# An antibody Fv against a DUF4440 domain protein

The surface covered by this antibody fragment combined hydrophobic side chains on the target's strands with neighbouring loops bearing arginines. The target was a bacterial DUF4440 domain-containing protein. All structures and outcomes here came from model predictions, so experiments might show different effects on binding.

Target sequence: MVPMDESRKRRNWRLDRGSSDRMRAMSKRSYLFLSAMLTCAAWSQPATSRPAAYTGDAAAEVLALEHKIEDAVVRGDVAFVDSVLASDFSFVHGDGWTTGGKPLASDDKAAFLKRVADKEYLVHDLDGIKTEVHGDIVITYGRYVSLYMPKPQNAIPNTTPGRLNSVWFERVYAKRNGQWQFLSHRTVHGPTVSPAGVDPSVRSELR

Starting Fv: VH: QVQLVQSGGGLVKPGGSLRLSCAASGFTFSKYDMSWIRQAPGKGLEWVSDISPDSSEIEYADFVKGRLTISRDNVKNSMYLHMNSLRVEDTAVYYCARGPHVFDVWGQGTLVTVSA VL: EIVMTQSPGTLSLSPGETATLSCRASQMLRYNVPAWYQQRRGQAPRLLIYGADRRATDTPDRFRGSGSGTDFILTISRLEPEDFAVYYCQYSMAYPPTFGQGTKLEIK

A model of the two together, with the target as the first chain:
Amino acid sequence: MVPMDESRKRRNWRLDRGSSDRMRAMSKRSYLFLSAMLTCAAWSQPATSRPAAYTGDAAAEVLALEHKIEDAVVRGDVAFVDSVLASDFSFVHGDGWTTGGKPLASDDKAAFLKRVADKEYLVHDLDGIKTEVHGDIVITYGRYVSLYMPKPQNAIPNTTPGRLNSVWFERVYAKRNGQWQFLSHRTVHGPTVSPAGVDPSVRSELR
Amino acid sequence: QVQLVQSGGGLVKPGGSLRLSCAASGFTFSKYDMSWIRQAPGKGLEWVSDISPDSSEIEYADFVKGRLTISRDNVKNSMYLHMNSLRVEDTAVYYCARGPHVFDVWGQGTLVTVSA
Amino acid sequence: EIVMTQSPGTLSLSPGETATLSCRASQMLRYNVPAWYQQRRGQAPRLLIYGADRRATDTPDRFRGSGSGTDFILTISRLEPEDFAVYYCQYSMAYPPTFGQGTKLEIK
């Protein structure tokens, strides 16, 4: 008998990292916006030295970019995705520990663009994404839910096409020549390897 | 070539039992969710049940709960629908299909007639 | 339960014409992935369109799916004699999965 209640709980459950875990170590000096006036020529900045890292345009820009990338992956918009992937981009599918001791696949930029061109994903939705800004680097982490429907000859081994799956991830964006670029994706958890490669919590959310 | 071949079915009286079979070939059966869909004479399509690759997730439509049991045998590449306590309104062509969300391969259908 | 409502119930056209078949969901779909199936008389259904707009294997390019939210359209250009059949839309990203009641496309 299928344990539907447990699956439903997992599907709706967001990994609770707590705001406090993501709360950067804000210096006490963050409350001293006025000190900038006292030492005005001394820094390259301040008013700007503090949590501007998470209030800034960078976090909003990268999150918006990430949503656009997800939409473009579903549409198969290779030109857009090509324009925002770093030349040294990499994408690791599968976490390597629940997937049989190694990742399911590792894509460079060309391999990833081929999956986009082949429109392998019908659904690729972000859920609970959080950001950390570190100068010219932005880290995003959270979950995506996907529906993977590749052509049979292109299917990643040990996957079950036609099911909703979830993947917890960390991604890195780098600002290069004034443009935020998607640099890397690493899977933190999921999908499980067949025959247990099904994530029952995602299926139960359909109830 | 990818194929689902059905067997079983026939005429039974109300309260009777029947077992439908669906044999798969041309694909790795043990990787796929499988579904049953039915169609009463002159009517539309109605989802009945589905089963995950390892049988750990099974769903039934409310109108058949407690009377129908889906199962699969991944060694024989076959799926089954065991039907009990059949009613006249269960009369339909029963299709097996590959998938829980997109039914991209269908069996030929098996007629079940429940009549006094 | 998500109800898929198709219109028209019957559409009478001649070969060479363009058919437009509509499917409306009873609420905004969480995942925009309805499917369309063709059923010719005496045959099993056959997948035509999945994911709203993707053609299945062997689906001629005269079949086109579109739409989002609650309103979805199947367009069949340059109708061939074999296209006169019943068409069902379907949504399976909620339990129970549901089919529309069908649109019969018949020769005028």

Numbering runs sequentially along each chain. Binder residues carry HC or LC, for heavy or light chain, and residues without a prefix are the target's. At the start, HC acids faced Arg163 and Arg203, while the LC lay over Leu122, Val123 and Leu164. Each variant was compared with the working design, the best so far.

## The CDR3 loops and the acidic patch

The first variant changed HC valine 102 to isoleucine and LC tyrosine 95 to arginine. It was superior by the score and became the working design. HC Ile102 still lay against Met149, whereas LC Arg95 gave up the tyrosine's contact with Arg203 and only grazed Ser201. As the pose shifted, LC Tyr31 reached Asp125. Neither edit could be credited alone.

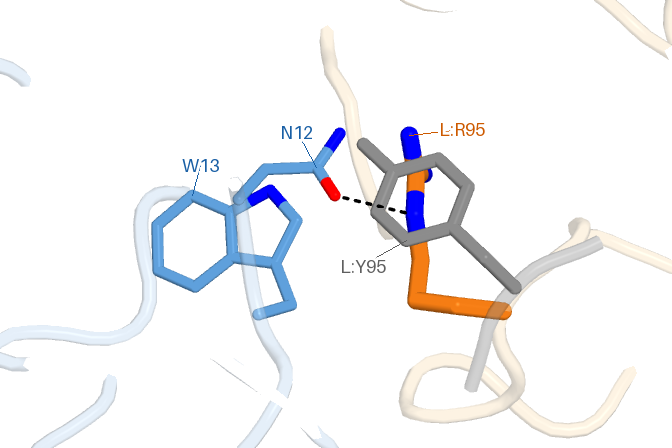
LC tyrosine 95 to arginine near Asn12 and Trp13, with the old binder overlaid on the new pose, the old side chain gray, the new orange and target residues blue. Each close-up shows one of several predicted models, with close polar atoms joined by dashes; the text goes by what most predictions agree on, which may be fewer bonds.

Next came HC tyrosine 32 to proline, HC glutamate 57 to histidine and LC leucine 29 to phenylalanine, a set that was far inferior. HC position 57 lost its salt bridges to Arg163 and Arg207, and HC position 32 came off Pro161. Either loss could have mattered. LC position 29 had no lasting contact before or after.

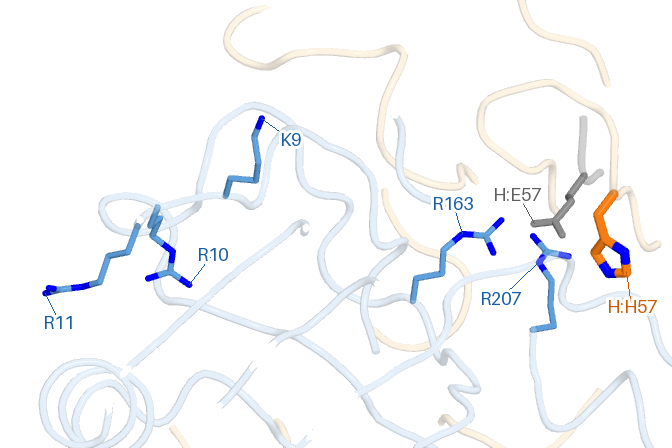
HC glutamate 57 to histidine, with Arg163 and Arg207.

Changing HC aspartate 33 to tyrosine and HC serine 56 to asparagine gave an inferior variant. The ring lay against Thr160 and Arg163, but probably could not make up for the lost salt bridge to Arg163. HC Asn56, like the serine, stayed clear of the target.

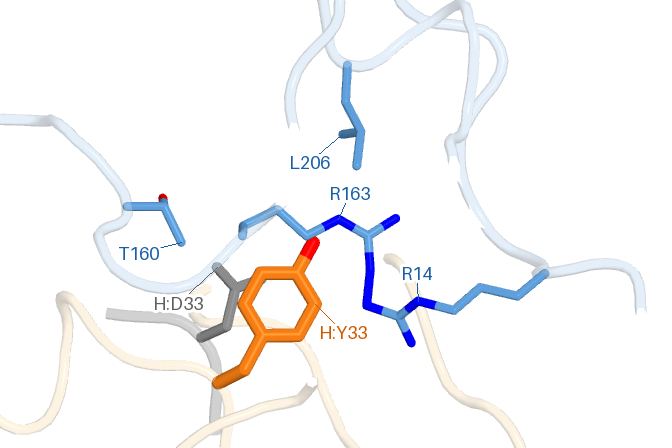
HC aspartate 33 to tyrosine, with Thr160 and Arg163.

With HC lysine 31 to arginine, HC aspartate 33 to threonine and HC proline 100 to arginine, the result was far inferior. HC Arg31 traded a backbone hydrogen bond to Thr160 for packing against Pro157 and Asn158. Meanwhile Arg163 lost an acidic partner and gained HC Arg100 as a neighbour, which suggested repulsion.

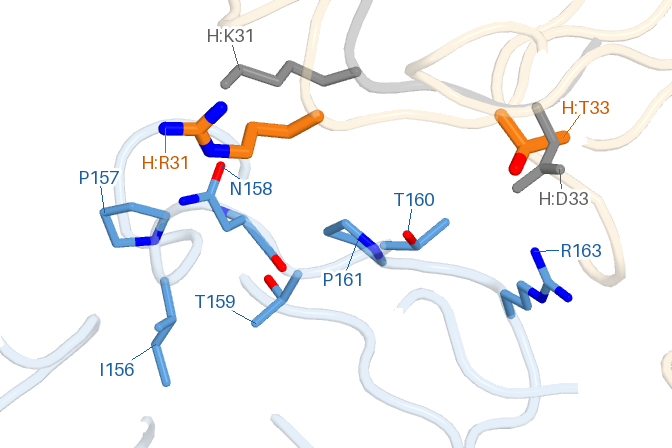
HC lysine 31 to arginine and HC aspartate 33 to threonine, with Asn158, Thr160 and Arg163.

## The light-chain face and the Asn158 loop

HC tyrosine 32 to leucine, HC serine 52 to asparagine and LC arginine 54 to aspartate were together far inferior by the score. LC Arg54 had hydrogen-bonded to the backbone of Val74, Lys119 and Tyr121, which a short acid is ill suited to do. The variant could not be placed reliably, however, so its new contacts were unknown.

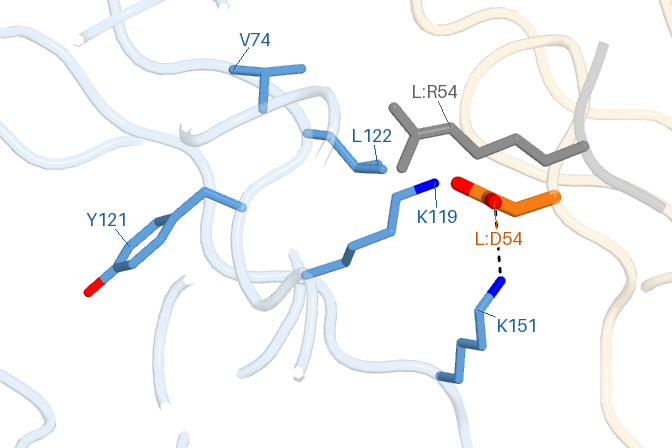
LC arginine 54 to aspartate, with Val74, Lys119 and Tyr121.

The following variant took HC lysine 31 to arginine, LC proline 34 to valine and LC arginine 95 back to tyrosine. It proved superior, and all three edits entered the working design. HC Arg31 kept the backbone bond to Thr160 while also packing against and hydrogen-bonding to Asn158. LC Tyr95 settled against Leu206. Both gains were plausible causes, though LC Val34, with no steady contact, might have helped by reshaping its loop.

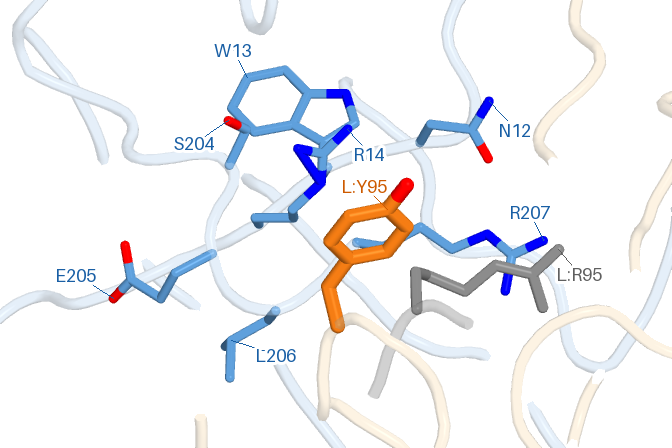
LC arginine 95 to tyrosine, with Ser204, Glu205 and Leu206.

HC arginine 31 to serine, paired with LC tyrosine 31 to glutamine, scored as inferior. The serine lost hold of Asn158 and Thr160. The glutamine preserved the contact with Val123 and the hydrogen bond to Asp125, but no longer packed against that aspartate, and LC Arg30 lost its salt bridge to it.

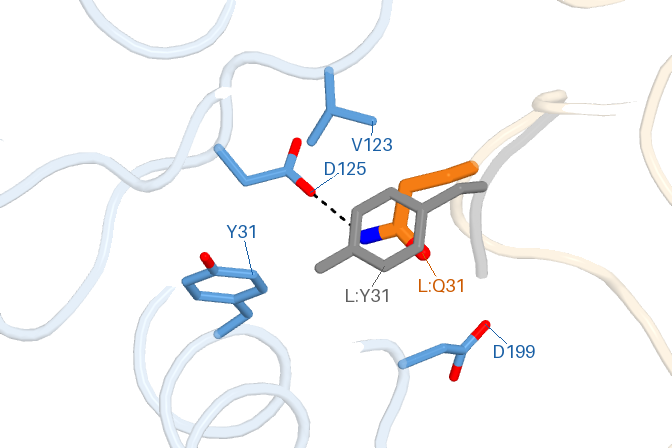
LC tyrosine 31 to glutamine, with Val123 and Asp125, the old binder overlaid on the new pose.

For HC isoleucine 51 to proline with LC tyrosine 50 to threonine, the outcome was inferior. The framework tyrosine had covered Leu122 and Met149, while the smaller threonine just brushed Leu122, presumably leaving greasy surface exposed. HC position 51 made no steady contact, though proline might have strained its backbone.

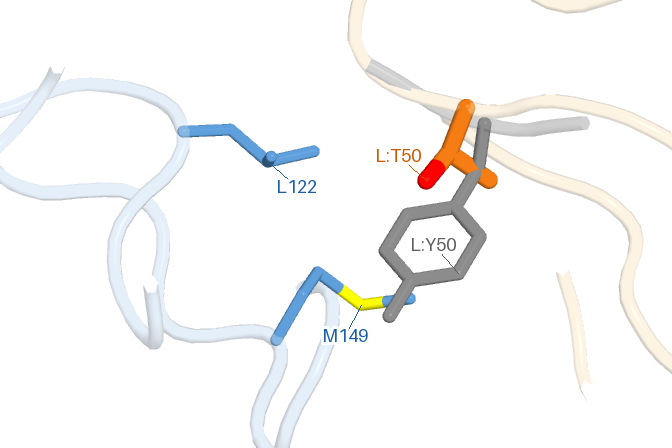
LC tyrosine 50 to threonine, with Leu122 and Met149.

Editing LC glycine 51 to asparagine and LC arginine 54 to lysine produced an inferior design. In a different pose, the asparagine met Val123 and hydrogen-bonded to Asp125, but the lysine merely rested against Val74. Its charge was unchanged yet the backbone bonds were gone, suggesting that arginine's broad hydrogen-bonding group mattered.

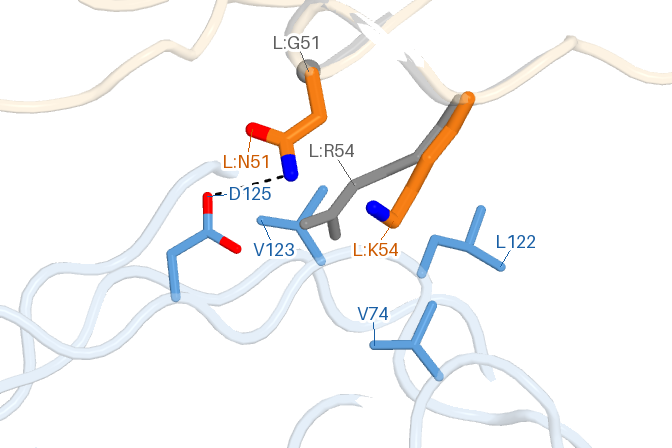
LC arginine 54 to lysine and LC glycine 51 to asparagine, with Val74, Val123 and Asp125, the old binder overlaid on the new pose.

## The heavy-chain loops around Arg163

HC tyrosine 32 to isoleucine, HC aspartate 50 to threonine and HC histidine 101 to methionine made an inferior combination. The methionine left Leu164 for Leu147 and Glu205, the isoleucine came off Thr160, and HC Arg31 lost its backbone bond there. A looser hold on this loop may have been the cost. HC position 50 had no lasting contact either way.

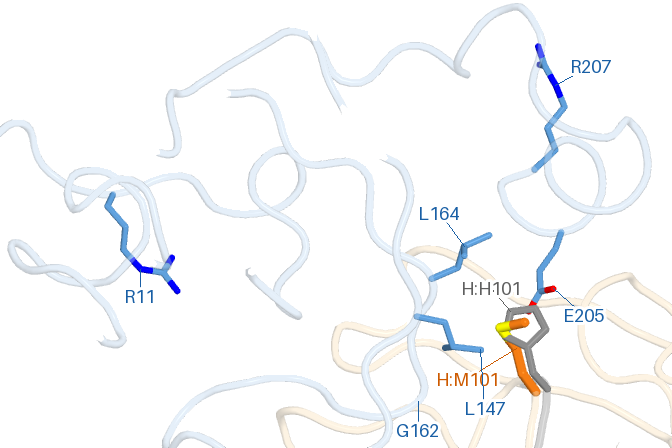
HC histidine 101 to methionine, with Leu147, Leu164 and Glu205.

Then HC arginine 31 to tyrosine, HC aspartate 33 to glutamate and LC tyrosine 31 to leucine were tried, and were far inferior. The glutamate bridged Arg163 and Arg207, but HC Tyr31 touched only Pro157, and the leucine, lacking a hydroxyl, could not hydrogen-bond to Asp125. LC Tyr50 also left Met149. The losses apparently outweighed the added charge pairing.

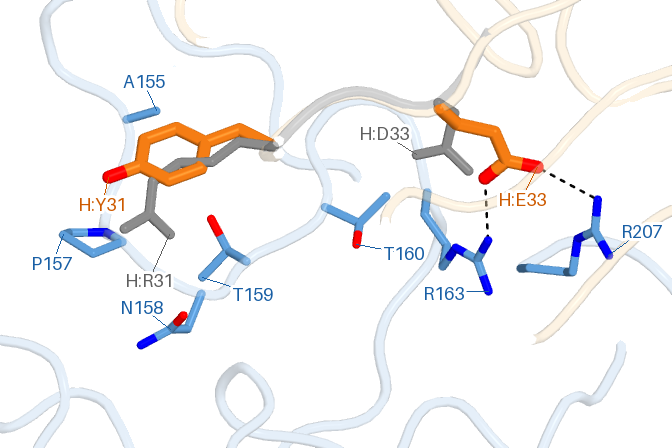
HC arginine 31 to tyrosine and HC aspartate 33 to glutamate, with Pro157, Arg163 and Arg207, the old binder overlaid on the new pose.

The score judged HC arginine 31 to threonine, HC aspartate 50 to tyrosine and HC aspartate 54 to glutamate far inferior. The threonine only skimmed Thr160 and Pro161, and the glutamate found no partner. The bulky tyrosine reached Ala196 and may have driven the shift in pose, in which LC Val33 left Leu122.

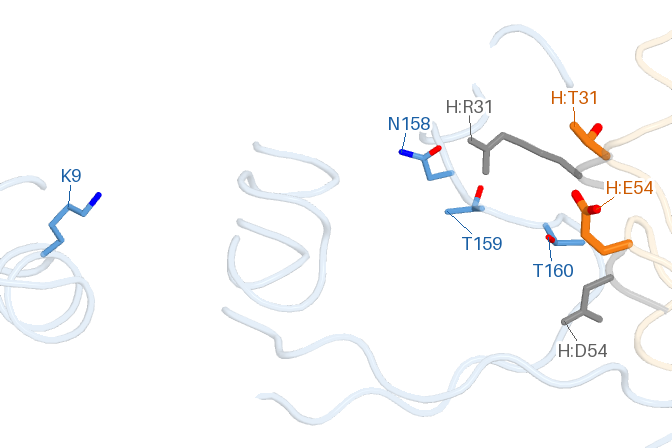
HC arginine 31 to threonine and HC aspartate 54 to glutamate, with Asn158 and Thr160.

HC aspartate 33 to glutamate returned alongside HC serine 52 to arginine, with an inferior result. The glutamate paired with Arg163 and Arg203, but the new arginine put positive charge beside Arg163, where serine had made only slight contact. Repulsion was a reasonable explanation, although the longer acid was never tested alone.

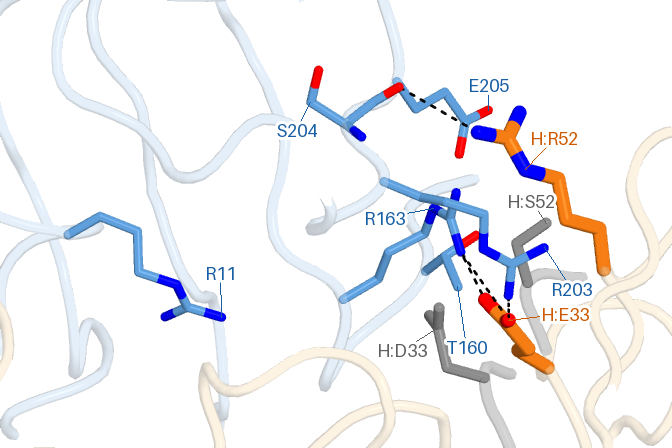
HC aspartate 33 to glutamate and HC serine 52 to arginine, with Arg163 and Arg203.

A variant carrying HC arginine 31 to tyrosine, HC glutamate 57 to asparagine and HC histidine 101 to glutamine came out far inferior. The tyrosine retained the Asn158 contacts but not the bond to Thr160, and the glutamine only grazed Leu164. Neutralising HC position 57 again removed a salt bridge to Arg163, and a new one from HC Asp50 to Arg203 evidently did not compensate.

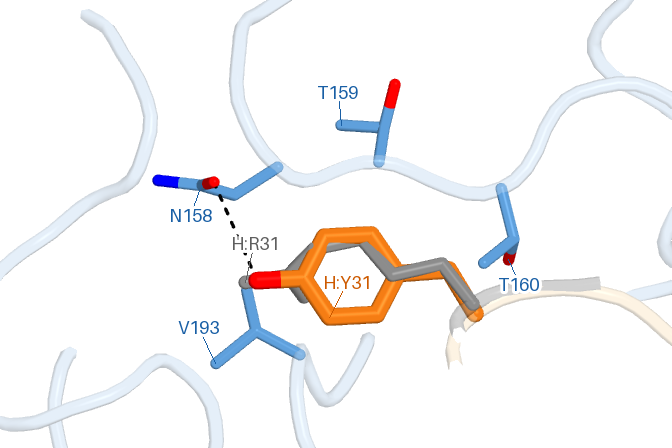
HC arginine 31 to tyrosine, with Asn158, Thr159 and Thr160.

## The contacts around Met149 and Leu164

HC arginine 31 to serine with HC isoleucine 102 back to valine was about level by the score, so the working design stayed. Valine still met Met149. Serine gave up the bonds to Asn158 and Thr160, perhaps offset by HC Pro100 meeting Gly162 and HC His101 meeting Arg163. HC Arg31 thus seemed dispensable, pointing to the LC edit as the likelier problem in the earlier serine variant.

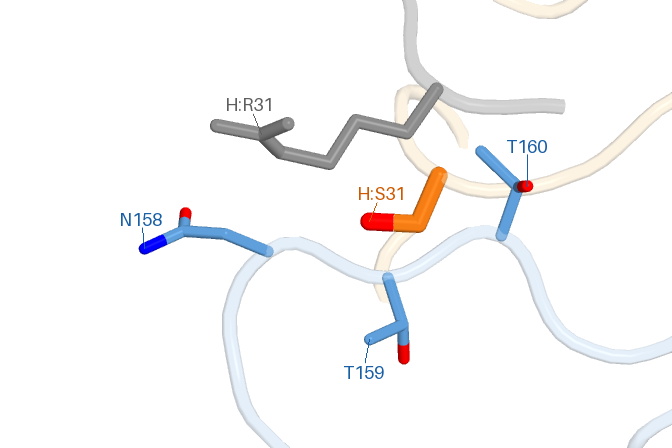
HC arginine 31 to serine, with Asn158, Thr159 and Thr160.

Taking HC tyrosine 32 to asparagine, HC aspartate 33 to tyrosine and LC methionine 93 to tryptophan left the design far inferior. The tryptophan spread beyond Leu164 to Val123, Leu147 and Val202. Yet HC position 32 lost Thr160, and HC position 33 again lost its salt bridge to Arg163. Wider hydrophobic contact did not appear to repay these losses.

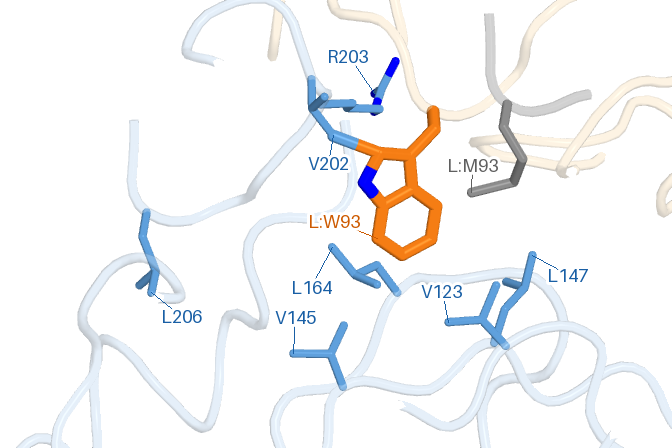
LC methionine 93 to tryptophan, with Val123, Leu147, Leu164 and Val202.

HC proline 100 to valine, HC histidine 101 to phenylalanine and LC methionine 93 to leucine scored about the same and were not kept. The leucine held the Leu164 contact, as suited a similarly sized hydrophobe. The phenylalanine touched Leu164 only lightly, which the valine's new contact with Arg203 may have balanced.

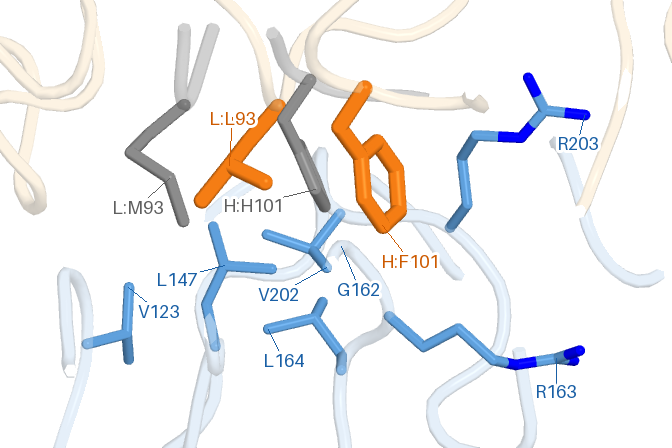
HC histidine 101 to phenylalanine and LC methionine 93 to leucine, with Leu147, Leu164 and Arg203.

## The whole interface

The best design combined HC lysine 31 to arginine, HC valine 102 to isoleucine and LC proline 34 to valine. It was far superior to the start by the score, with a moderately confident predicted interface.

Final Fv: VH: QVQLVQSGGGLVKPGGSLRLSCAASGFTFSRYDMSWIRQAPGKGLEWVSDISPDSSEIEYADFVKGRLTISRDNVKNSMYLHMNSLRVEDTAVYYCARGPHIFDVWGQGTLVTVSA VL: EIVMTQSPGTLSLSPGETATLSCRASQMLRYNVVAWYQQRRGQAPRLLIYGADRRATDTPDRFRGSGSGTDFILTISRLEPEDFAVYYCQYSMAYPPTFGQGTKLEIK

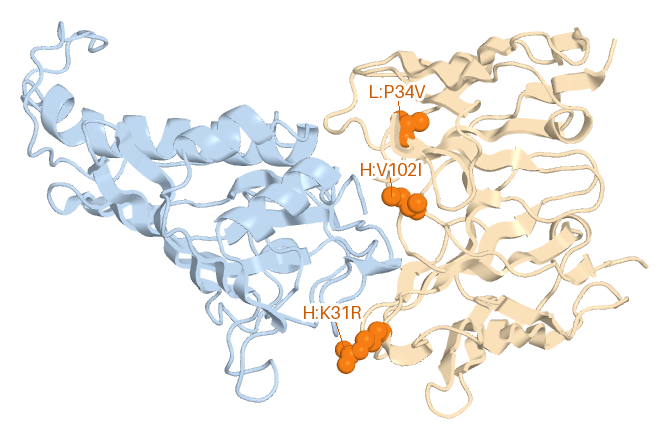
The final complex, with the target pale blue, the binder pale orange and the side chains that differ from the start as orange spheres.

Because edits came in groups, the lessons for single positions remained inferences. The predictions favored acids at HC 33 and HC 57 facing Arg163, and arginine at LC 54 for the backbone of Val74, Lys119 and Tyr121. They also favored tyrosines at HC 32 against Thr160, LC 31 against Val123 and Asp125, and LC 50 over Leu122 and Met149. Modest hydrophobes suited HC 102 at Met149 and LC 93 at Leu164, while HC 31 could take arginine for the Asn158 loop or, in one setting, serine. They disfavored positive charge beside Arg163, loss of either acid facing it, and smaller replacements for those tyrosines, even when new contacts formed elsewhere.